# Antibody Fv mutants against an Actinomycetes carrier domain-containing protein

Target, a carrier domain-containing protein from Actinomycetes: MTEASWPERFEAVLRSLIPLLPADEPLAPDLKLQQAGLDSLATVNLLIELEDTFDITFPDEMLKASTVSTPAALWATLDGLIALSGDRSGRG

Starting Fv, with each chain numbered sequentially: VH: EVQLVESGGGLVQPGGSLRLSCAASGFTIEYSPMHWVRQAPGKGLEWVASIIPVAGLTSYADSVKGRFTISADTSKNTAYLQMNSLRAEDTAVYYCARAEYYYYGDSSGYRFYWGQGTLVTVSS VL: DIQMTQSPSSLSASVGDRVTITCRASQSIGNYLAWYQQKPGKAPKLLIYSASTLQSGVPSRFSGSRSGTDFTLTISSLQPEDFATYYCQQSKKIPLTFGQGTKVEIK

The two are predicted to dock like this:
């Protein structure tokens, strides 16, 4: 059993928006997403997909370059928002 | 190798202020949830505040809202707790804690790493 | 808020005894449950995370289990260094909450 830094459904959404990353290459926590091919339109789609998947809304003040720069930053922000909403149904 | 070192505790009069520091090493605090948890003498553990530094996302226990401010300086890899309008009931050992996410199979949650604590005494 | 009800508040035991401590969550927390050991003047030490996963370096006499919202810490054969206070903690929802603690004392 391999320990992971984020739920599989987060990784699946993120990988769907960076299709040039090979499926067998690990998604590094510090991967610079823009350098991996996440352009402005894909970023918007990523955020919409994450809001849908985790049933949360990103506040405007959280939509900044630092929070969407790497998988670790994005997950840390998202997980914090989920914790404040108070429902982690165990789907992770 | 993960270490958290709290400092800034001491004796202060009611209504006074103190700033606690939590210097971290062995990981970057930028992406880690950081918490302050306190323990009054002879009592249990009480969560005080949390921050996710990269997002600036903060939360506070009701007992400290409006009086305490959690912050982080990622360039110094240090979290802070500014405590204002201190009361006798704020007397406690204050621990800094790092939450590490984990997921495998159906298991999920946090693994907490703790500092040694710093004592705050609020007394006339 | 999620309340953690821990029992007993204290117990007396002899070296070699099997010790069982329980926590009940006021609502479902899945496996977002940790157990800590705390000795006087020291920070809490993580024993069990994810309800049943033993932290690295913790002796195998410690174990955790879950049944619904009921969680159990078991020490299979109590050792002299195990006399301490034990806490459960949920991390599913902010505010993070702890059980009241269980003091394990020499009989």
């Amino acid at each position: 059993m391999t320990e992971a830094s984020w739920p599989e459904r987060f990784e699946a959404v993120l990988r769907s928006l960076i299709p040039l990353l090979p499926a067998d290459e690990p998604l590094a926590p510090d991967l610079k997403l823009q350098q991996a091919g996440l352009d402005s339109l894909a970023t918007v789609n990523l955020l919409i997909e994450l809001e849908d998947t985790f049933d949360i809304t990103f506040p405007d003040e959280m939509l900044k370059a630092s929070t969407v720069s790497t998988p670790a930053a994005l997950w840390a922000t998202l997980d914090g928002l989920i914790a404040l909403s108070g429902d982690r149904s165990g789907r992770g | 190798e993960v270490q958290l070192v709290e400092s800034g505790g001491g004796l202060v009069q009611p209504g006074g202020s103190l700033r606690l520091s939590c210097a971290a090493s062995g990981f970057t605090i930028e992406y880690s949830p950081m918490h302050w948890v306190r323990q009054a003498p002879g009592k249990g553990l009480e969560w005080v505040a949390s921050i996710i530094p990269v997002a600036g996302l903060t939360s506070y226990a009701d007992s400290v809202k409006g009086r305490f401010t959690i912050s982080a300086d990622t360039s110094k890899n240090t979290a802070y707790l500014q405590m204002n309008s201190l009361r006798a009931e704020d007397t406690a050992v204050y621990y800094c804690a790092r939450a590490e996410y984990y997921y495998y199979g159906d298991s999920s949650g946090y693994r907490f790493y703790w500092g040694q604590g710093t004592l705050v005494t609020v007394s006339s | 808020d999620i309340q953690m009800t821990q029992s007993p508040s204290s117990l007396s035991a002899s070296v070699g005894d099997r010790v069982t401590i329980t926590c009940r969550a006021s609502q479902s927390i899945g496996n977002y449950l940790a157990w800590y050991q705390q000795k006087p003047g020291k920070a809490p030490k993580l024993l069990i995370y994810s309800a049943s996963t033993l932290q690295s370096g913790v002796p195998s006499r410690f174990s955790g289990s879950r049944s619904g919202t009921d969680f159990t810490l078991t020490i299979s054969s109590l050792q002299p260094e195990d006399f301490a206070t034990y806490y459960c903690q949920q991390s599913k929802k902010i505010p993070l909450t702890f059980g009241q603690g269980t003091k394990v004392e020499i009989k």

All complexes were modeled, so the structures and binding outcomes are predictions, not measurements.

## Heavy Y104F and light S91T

When heavy Y104F and light S91T were introduced, the predicted complex was weaker than that of the starting template. Heavy Tyr104 had rested against target Met1, Thr2 and Glu3, while light Ser91 had no consistent contact. The mutant could not be placed reliably, leaving it unclear whether the lost hydroxyl or the added methyl was responsible.

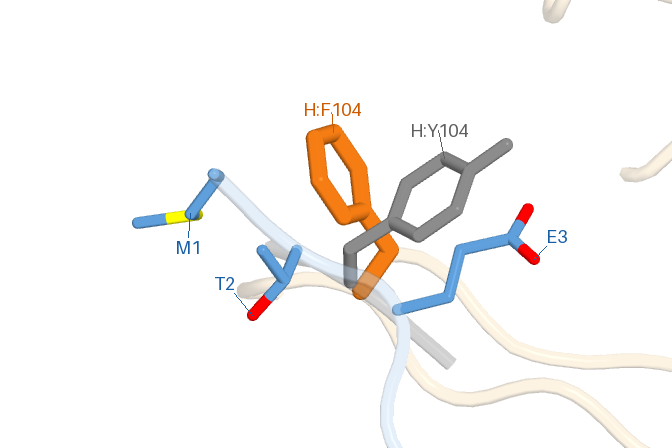
Heavy Y104F near target Met1, Thr2 and Glu3, with the old side chain gray, the new one orange and the target blue. In every panel, a dashed line is a polar contact in that particular model; the discussion ignores those that don't recur across predictions.

## Heavy Y101G/Y102L

The predicted affinity of heavy Y101G/Y102L came out far ahead, and this mutant became the template. Heavy Tyr101 had packed against target Ser5 and Trp75, and heavy Tyr102 against target Glu3; their replacements only grazed Glu3.

The gains lay elsewhere. Heavy Tyr103 hydrogen-bonded to target Trp75, heavy Gly105 made a backbone hydrogen bond with target Glu8, and heavy Tyr31 reached target Ala76. Heavy Arg111 lost its salt bridge to target Glu3, and heavy Val54 left target Ser66. CDR-H3 may have settled into a better fit, though neither mutation could be credited alone.

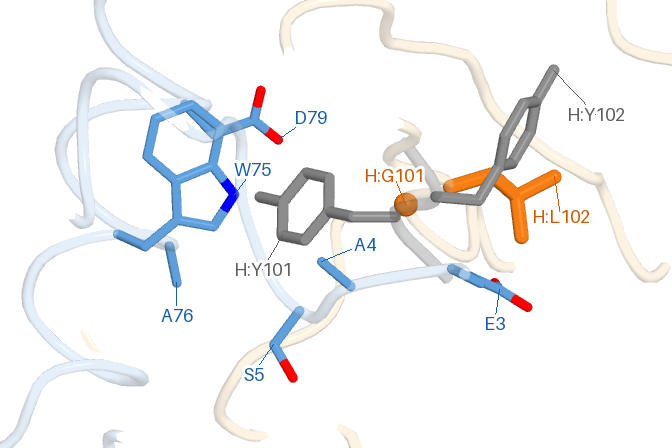
Heavy Y101G/Y102L with target Glu3, Ser5 and Trp75.

## Heavy P33W

Modeled binding improved after heavy P33W, which was carried forward. In CDR-H1, Pro33 had only brushed target Asp79, whereas tryptophan lay against target Gly80, Ala83 and Leu84. Glycine and alanine leave a helix surface open to a broad ring, so the indole probably covered nonpolar surface that proline could not reach.

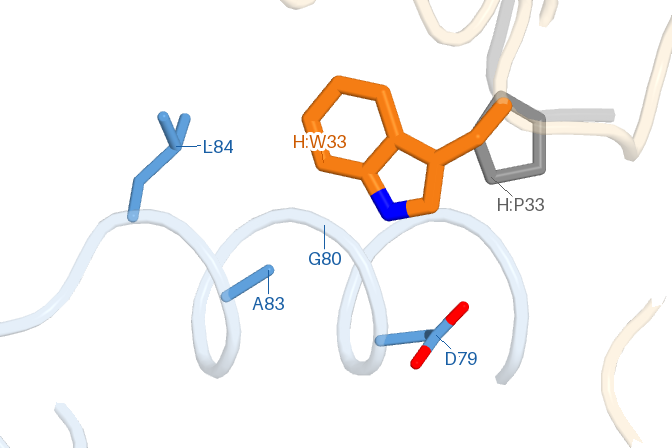
Heavy P33W beside target Asp79, Gly80, Ala83 and Leu84.

## Heavy G101F

The sequence containing heavy G101F was predicted to bind about as tightly as the template, and was not kept. Glycine had no stable contact, while phenylalanine packed against target Ser5, Trp6, Pro7 and Trp75. Heavy Tyr103 gave up target Ser5 and its hydrogen bond to Trp75, but gained Glu8. Light Tyr49 hydrogen-bonded to target Glu3, and heavy Glu100 no longer sat near that like charge. The gains and losses apparently canceled.

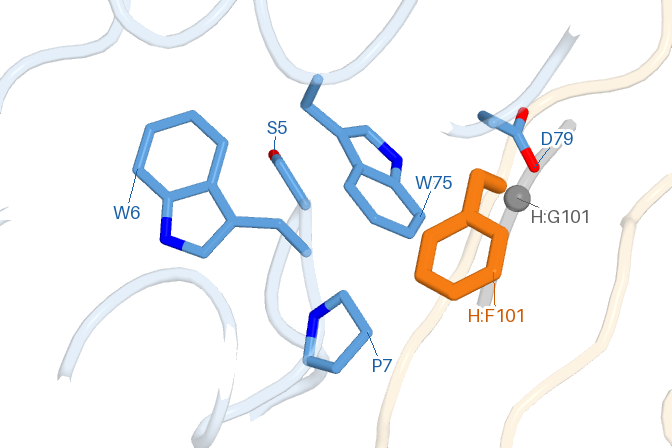
Heavy G101F with target Ser5, Trp6, Pro7 and Trp75.

## Heavy D106Y

With heavy D106Y, the Fv was expected to bind far worse. Asp106 in CDR-H3 had touched target Arg9 while lying close to the like-charged Glu8. Removing that apparent repulsion did not help, and the mutant had no trustworthy pose. Aspartate may have suited the neighboring arginine, or the ring may have been too bulky for the loop.

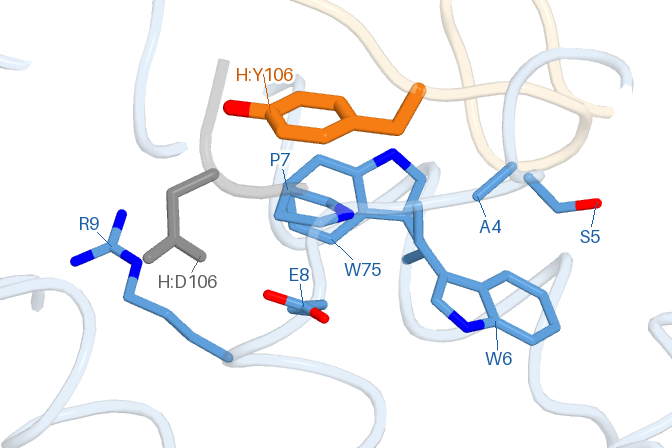
Heavy D106Y laid onto the template's pose, near target Glu8 and Arg9.

## Heavy Y103F

When heavy Y103F was introduced, the modeled complex was weaker. Phenylalanine kept the backbone hydrogen bond with target Ala4 and the packing on Ser5, Trp6, Pro7 and Trp75. It lost the packing on Ala4 and the hydrogen bond to Trp75, and heavy Tyr31 slipped off target Ala76. The hydroxyl therefore seemed useful, at least with glycine at heavy 101.

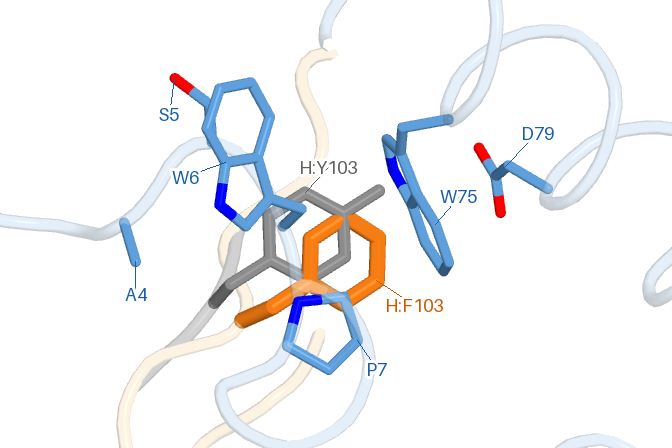
Heavy Y103F with target Ala4, Ser5, Trp6, Pro7 and Trp75.

## Heavy E100D/Y104L

The computed affinity of heavy E100D/Y104L fell far behind the template's. Shortening Glu100 took its charge away from target Glu3, but Leu104 kept neither the tyrosine's packing on target Thr2 and Glu3 nor its hydrogen bond to Glu3. Heavy Trp33 also lost target Leu84, and heavy Tyr31 lost Ala76. A looser hold on the target's N-terminus was a plausible cause, although the mutations were not separated.

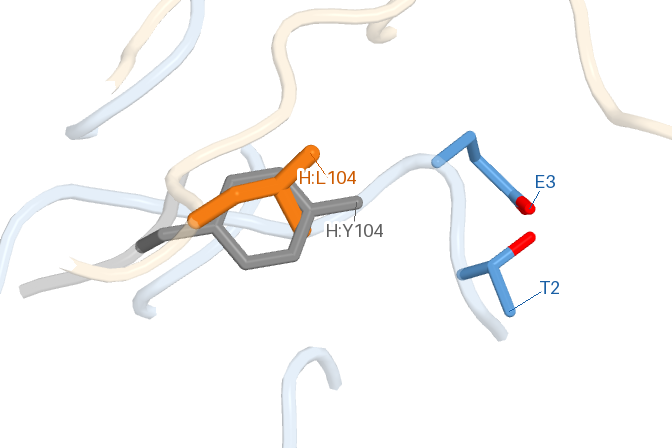
Heavy Y104L beside target Thr2 and Glu3.

## Heavy L57P/Y103N

Predicted binding deteriorated sharply after heavy L57P/Y103N, and no dependable pose emerged. Leu57 in CDR-H2 had covered target Gly80, Leu81 and Leu84, while Tyr103 had spanned target Ala4 through Pro7 and Trp75. Proline restricts the backbone and asparagine lacks a broad ring, so either could have undermined its part of the interface.

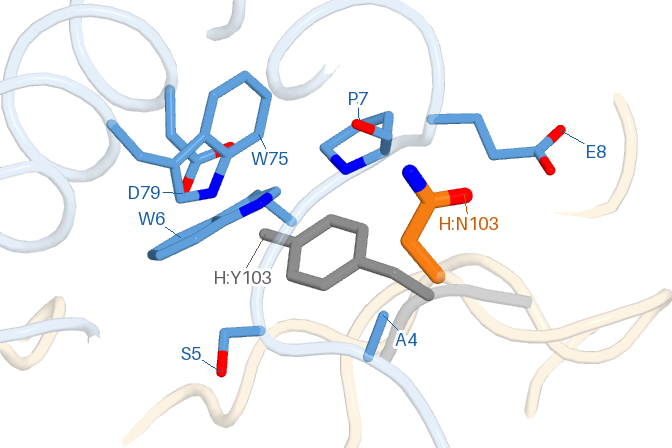
Heavy Y103N laid onto the template's pose, with target Ala4 through Glu8 and Trp75.

## Heavy Y103F and light I94F

The sequence containing heavy Y103F and light I94F bound far more loosely in the prediction. The pose shifted, leaving heavy Phe103 only skimming target Ala4, Ser5 and Trp6. Light Phe94 packed against target Ala83 and Leu84 but lacked the backbone hydrogen bond that Ile94 had made with Ala83. Heavy Tyr110 also lost its hydrogen bond to target Asp79. The drop exceeded that for Y103F alone, suggesting that the bulkier CDR-L3 residue added to the harm.

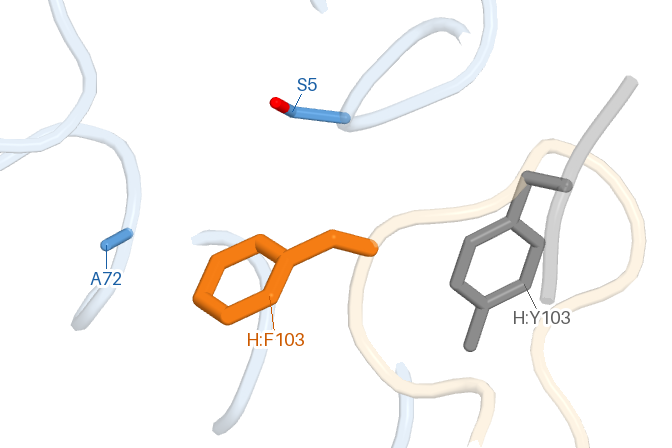
Heavy Y103F with the template Fv laid onto the new pose, near target Ser5 and Ala72.

## Heavy G101F and light G30D/K92R

With heavy G101F and light G30D/K92R, the Fv was expected to bind about equally well, and the template stayed. Heavy Phe101 again lay against target Ser5 through Pro7 and Trp75, at the cost of heavy Tyr103's hydrogen bond to Trp75. Light position 30 had no lasting contact as either residue. Light Arg92 grazed target Ile82 and Ala83, where lysine had grazed only Ala83. The light mutations seemed to add little to G101F.

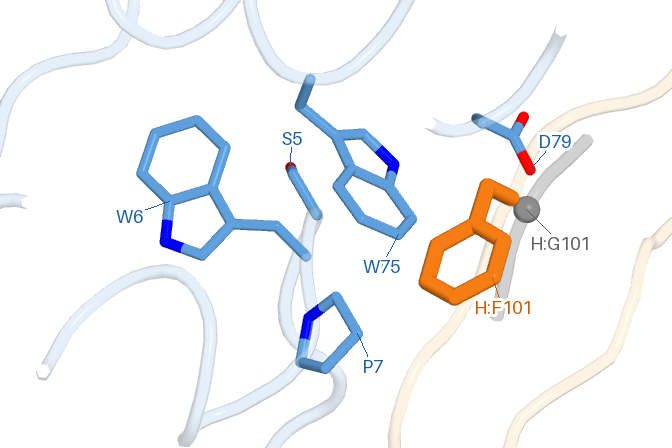
Heavy G101F with target Ser5, Trp6, Pro7, Trp75 and Asp79.

## Heavy W33F and light K93R

When heavy W33F and light K93R were introduced, the computed complex was weaker. Heavy Phe33 kept target Gly80 and Ala83 but fell short of Leu84, and heavy Tyr31 lost target Ala76. Light Arg93 packed on target Ala83 and Gly86, which lysine had only brushed. That closer contact perhaps failed to make up for the smaller ring.

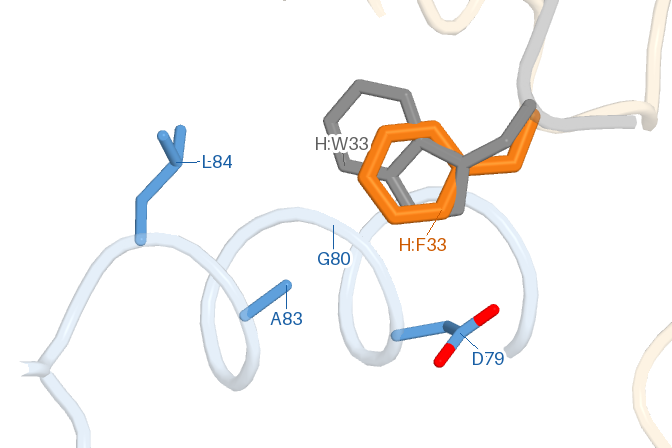
Heavy W33F beside target Gly80, Ala83 and Leu84.

## Heavy W33L/Y110R and light K93R

The predicted affinity of heavy W33L/Y110R with light K93R came out far behind. Heavy Leu33 held none of the tryptophan's contacts, and light Arg93 only skimmed the target helix. Heavy Arg110 replaced the tyrosine's hydrogen bond and packing at target Asp79 with a salt bridge. Heavy Tyr31 and Val54 lost target Ala76 and Ala73, respectively. The new charge pair apparently could not compensate for the lost packing.

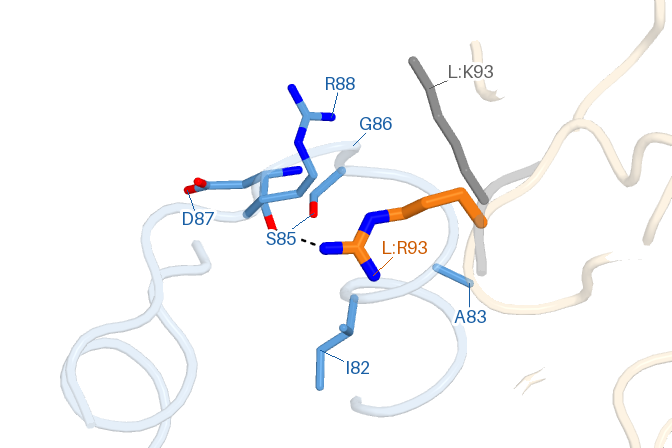
Light K93R near target Ile82, Ala83, Ser85 and Gly86.

## Heavy L57E/S108K

Modeled binding deteriorated greatly after heavy L57E/S108K. Leu57 had sat on target Gly80, Leu81 and Leu84, while Ser108 had only brushed target Pro7. A carboxylate would be costly to bury against those leucines, but the mutant's pose was too uncertain to confirm this, and the lysine may also have contributed.

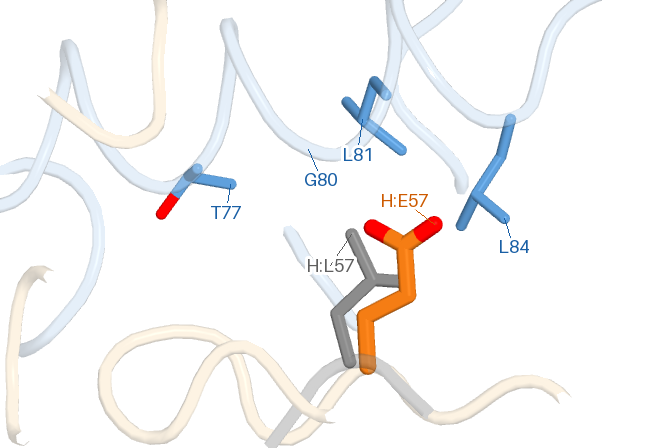
Heavy L57E laid onto the template's pose, with target Gly80, Leu81 and Leu84.

## Heavy A55W

The sequence containing heavy A55W was predicted to bind far more loosely. Ala55 in CDR-H2 had touched target Thr77. Tryptophan kept that contact, added a hydrogen bond to it, and reached target Met62, Lys64 and Thr67. However, heavy Val54 lost target Ala73 and heavy Leu57 lost Leu81. The large ring probably pried its neighbors off the helix, outweighing its own new contacts.

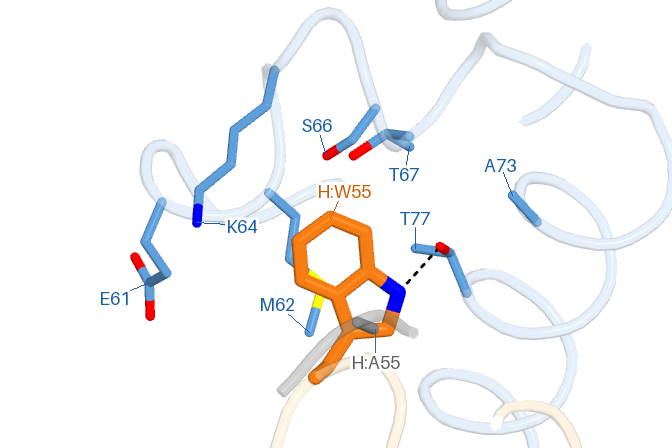
Heavy A55W among target Met62, Lys64, Thr67, Ala73 and Thr77.

## Heavy I52L/S59K/Y103L

With heavy I52L/S59K/Y103L, the Fv was expected to bind far worse. The pose moved, and Leu52 only grazed target Ala76, where isoleucine had packed. Leu103 made faint contact with target Glu3 through Ser5, without the tyrosine's hydrogen bonds. Lys59 pressed closer to target Leu84 than serine had, but heavy Trp33 lost target Ala83. Losing Tyr103 was a likely contributor, given its other substitutions.

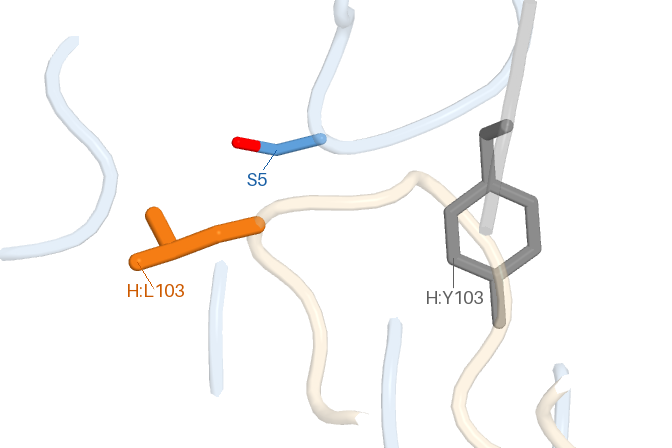
Heavy Y103L with the template Fv laid onto the new pose, near target Ser5.

## Heavy Y103H/Y104L

When heavy Y103H/Y104L was introduced, the predicted complex was much weaker. His103 left the target's N-terminal segment for Asp79 and Ala83, making a backbone-mediated hydrogen bond with Asp79. Leu104 only brushed target Pro7, having lost Thr2 and Glu3. Without the paired tyrosines, CDR-H3 seemed unable to hold its original site.

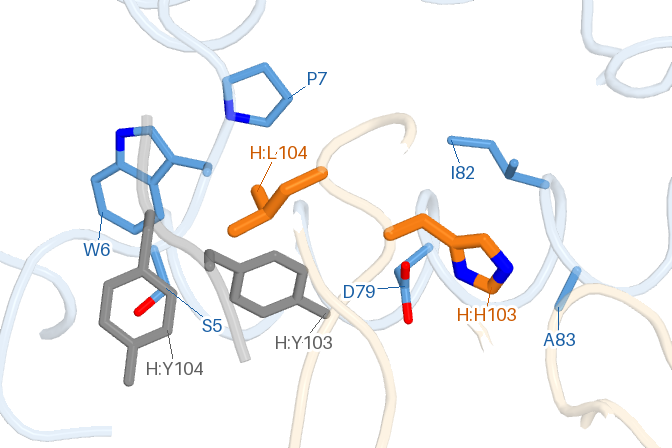
Heavy Y103H/Y104L with the template Fv laid onto the new pose, near target Pro7, Asp79 and Ala83.

## Heavy Y31T/G101F and light K92R

The computed affinity of heavy Y31T/G101F with light K92R came out ahead, and this mutant became the template. Heavy Thr31 kept target Ala72 and Ala73 but gave up Ala76. Heavy Phe101 made its usual contacts, again at the expense of heavy Tyr103's hydrogen bond to target Trp75, and light Arg92 remained peripheral. Heavy Trp33 gained a hydrogen bond to target Asp79, and heavy Val54 regained target Ser66.

G101F and K92R had made no clear difference alongside light G30D, which pointed toward Y31T. The smaller residue may have let CDR-H1 and CDR-H2 seat better, but it was never tested alone.

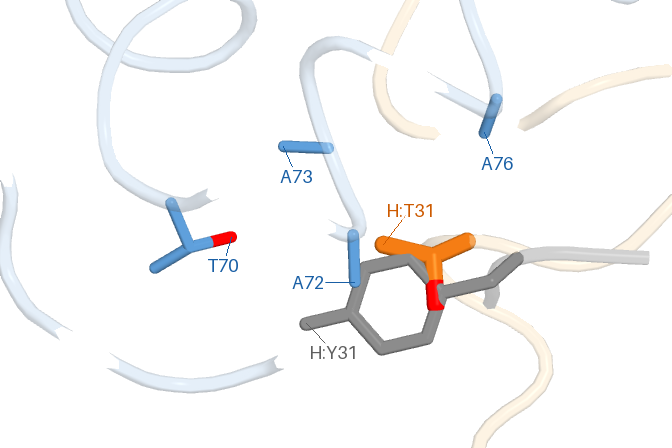
Heavy Y31T beside target Ala72, Ala73 and Ala76.

## Final design

The best design carried heavy Y31T/P33W/Y101F/Y102L and light K92R. Its interface was modeled with confidence, and it was predicted to bind far better than the starting Fv.

Final sequence: VH: EVQLVESGGGLVQPGGSLRLSCAASGFTIETSWMHWVRQAPGKGLEWVASIIPVAGLTSYADSVKGRFTISADTSKNTAYLQMNSLRAEDTAVYYCARAEFLYYGDSSGYRFYWGQGTLVTVSS VL: DIQMTQSPSSLSASVGDRVTITCRASQSIGNYLAWYQQKPGKAPKLLIYSASTLQSGVPSRFSGSRSGTDFTLTISSLQPEDFATYYCQQSRKIPLTFGQGTKVEIK

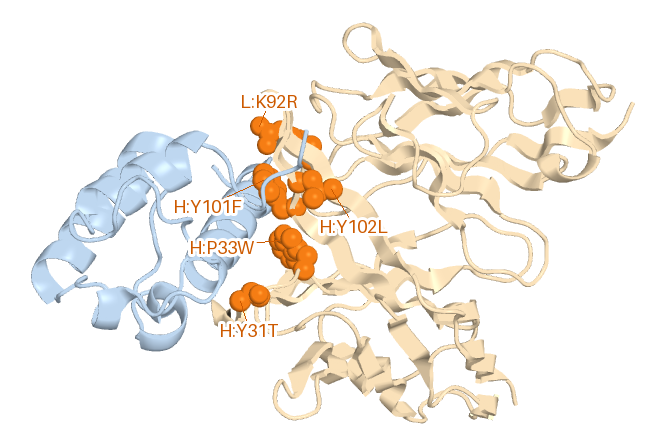
The final complex, with the target pale blue, the Fv pale orange and side chains that differ from the start as orange spheres.

## What the target wanted from a binder

The predictions favored close packing along the target helix from Ala72 to Leu84. Tryptophan at heavy 33 suited the open surface around target Gly80 and could hydrogen-bond to Asp79, as did heavy Tyr110. Heavy Thr31, Ile52, Val54, Ala55 and Leu57 supplied compact, mostly nonpolar contacts, while light Ile94 and Lys93 held the helix near target Ala83.

At the target's N-terminal segment, the predictions favored tyrosines at heavy 103 and 104, with Tyr103 hydrogen-bonded to target Ala4 through the backbone. Every mutant that replaced either fared worse, although most carried other mutations too. Heavy 101 accepted glycine or phenylalanine, alongside leucine at 102.

The predictions argued against tryptophan at heavy 55 and tyrosine in place of heavy Asp106. On evidence from combined mutations, they also disfavored smaller residues at heavy 33, proline or glutamate at heavy 57, and phenylalanine at light 94. New contacts tended to pay off only when the neighboring residues kept their hold.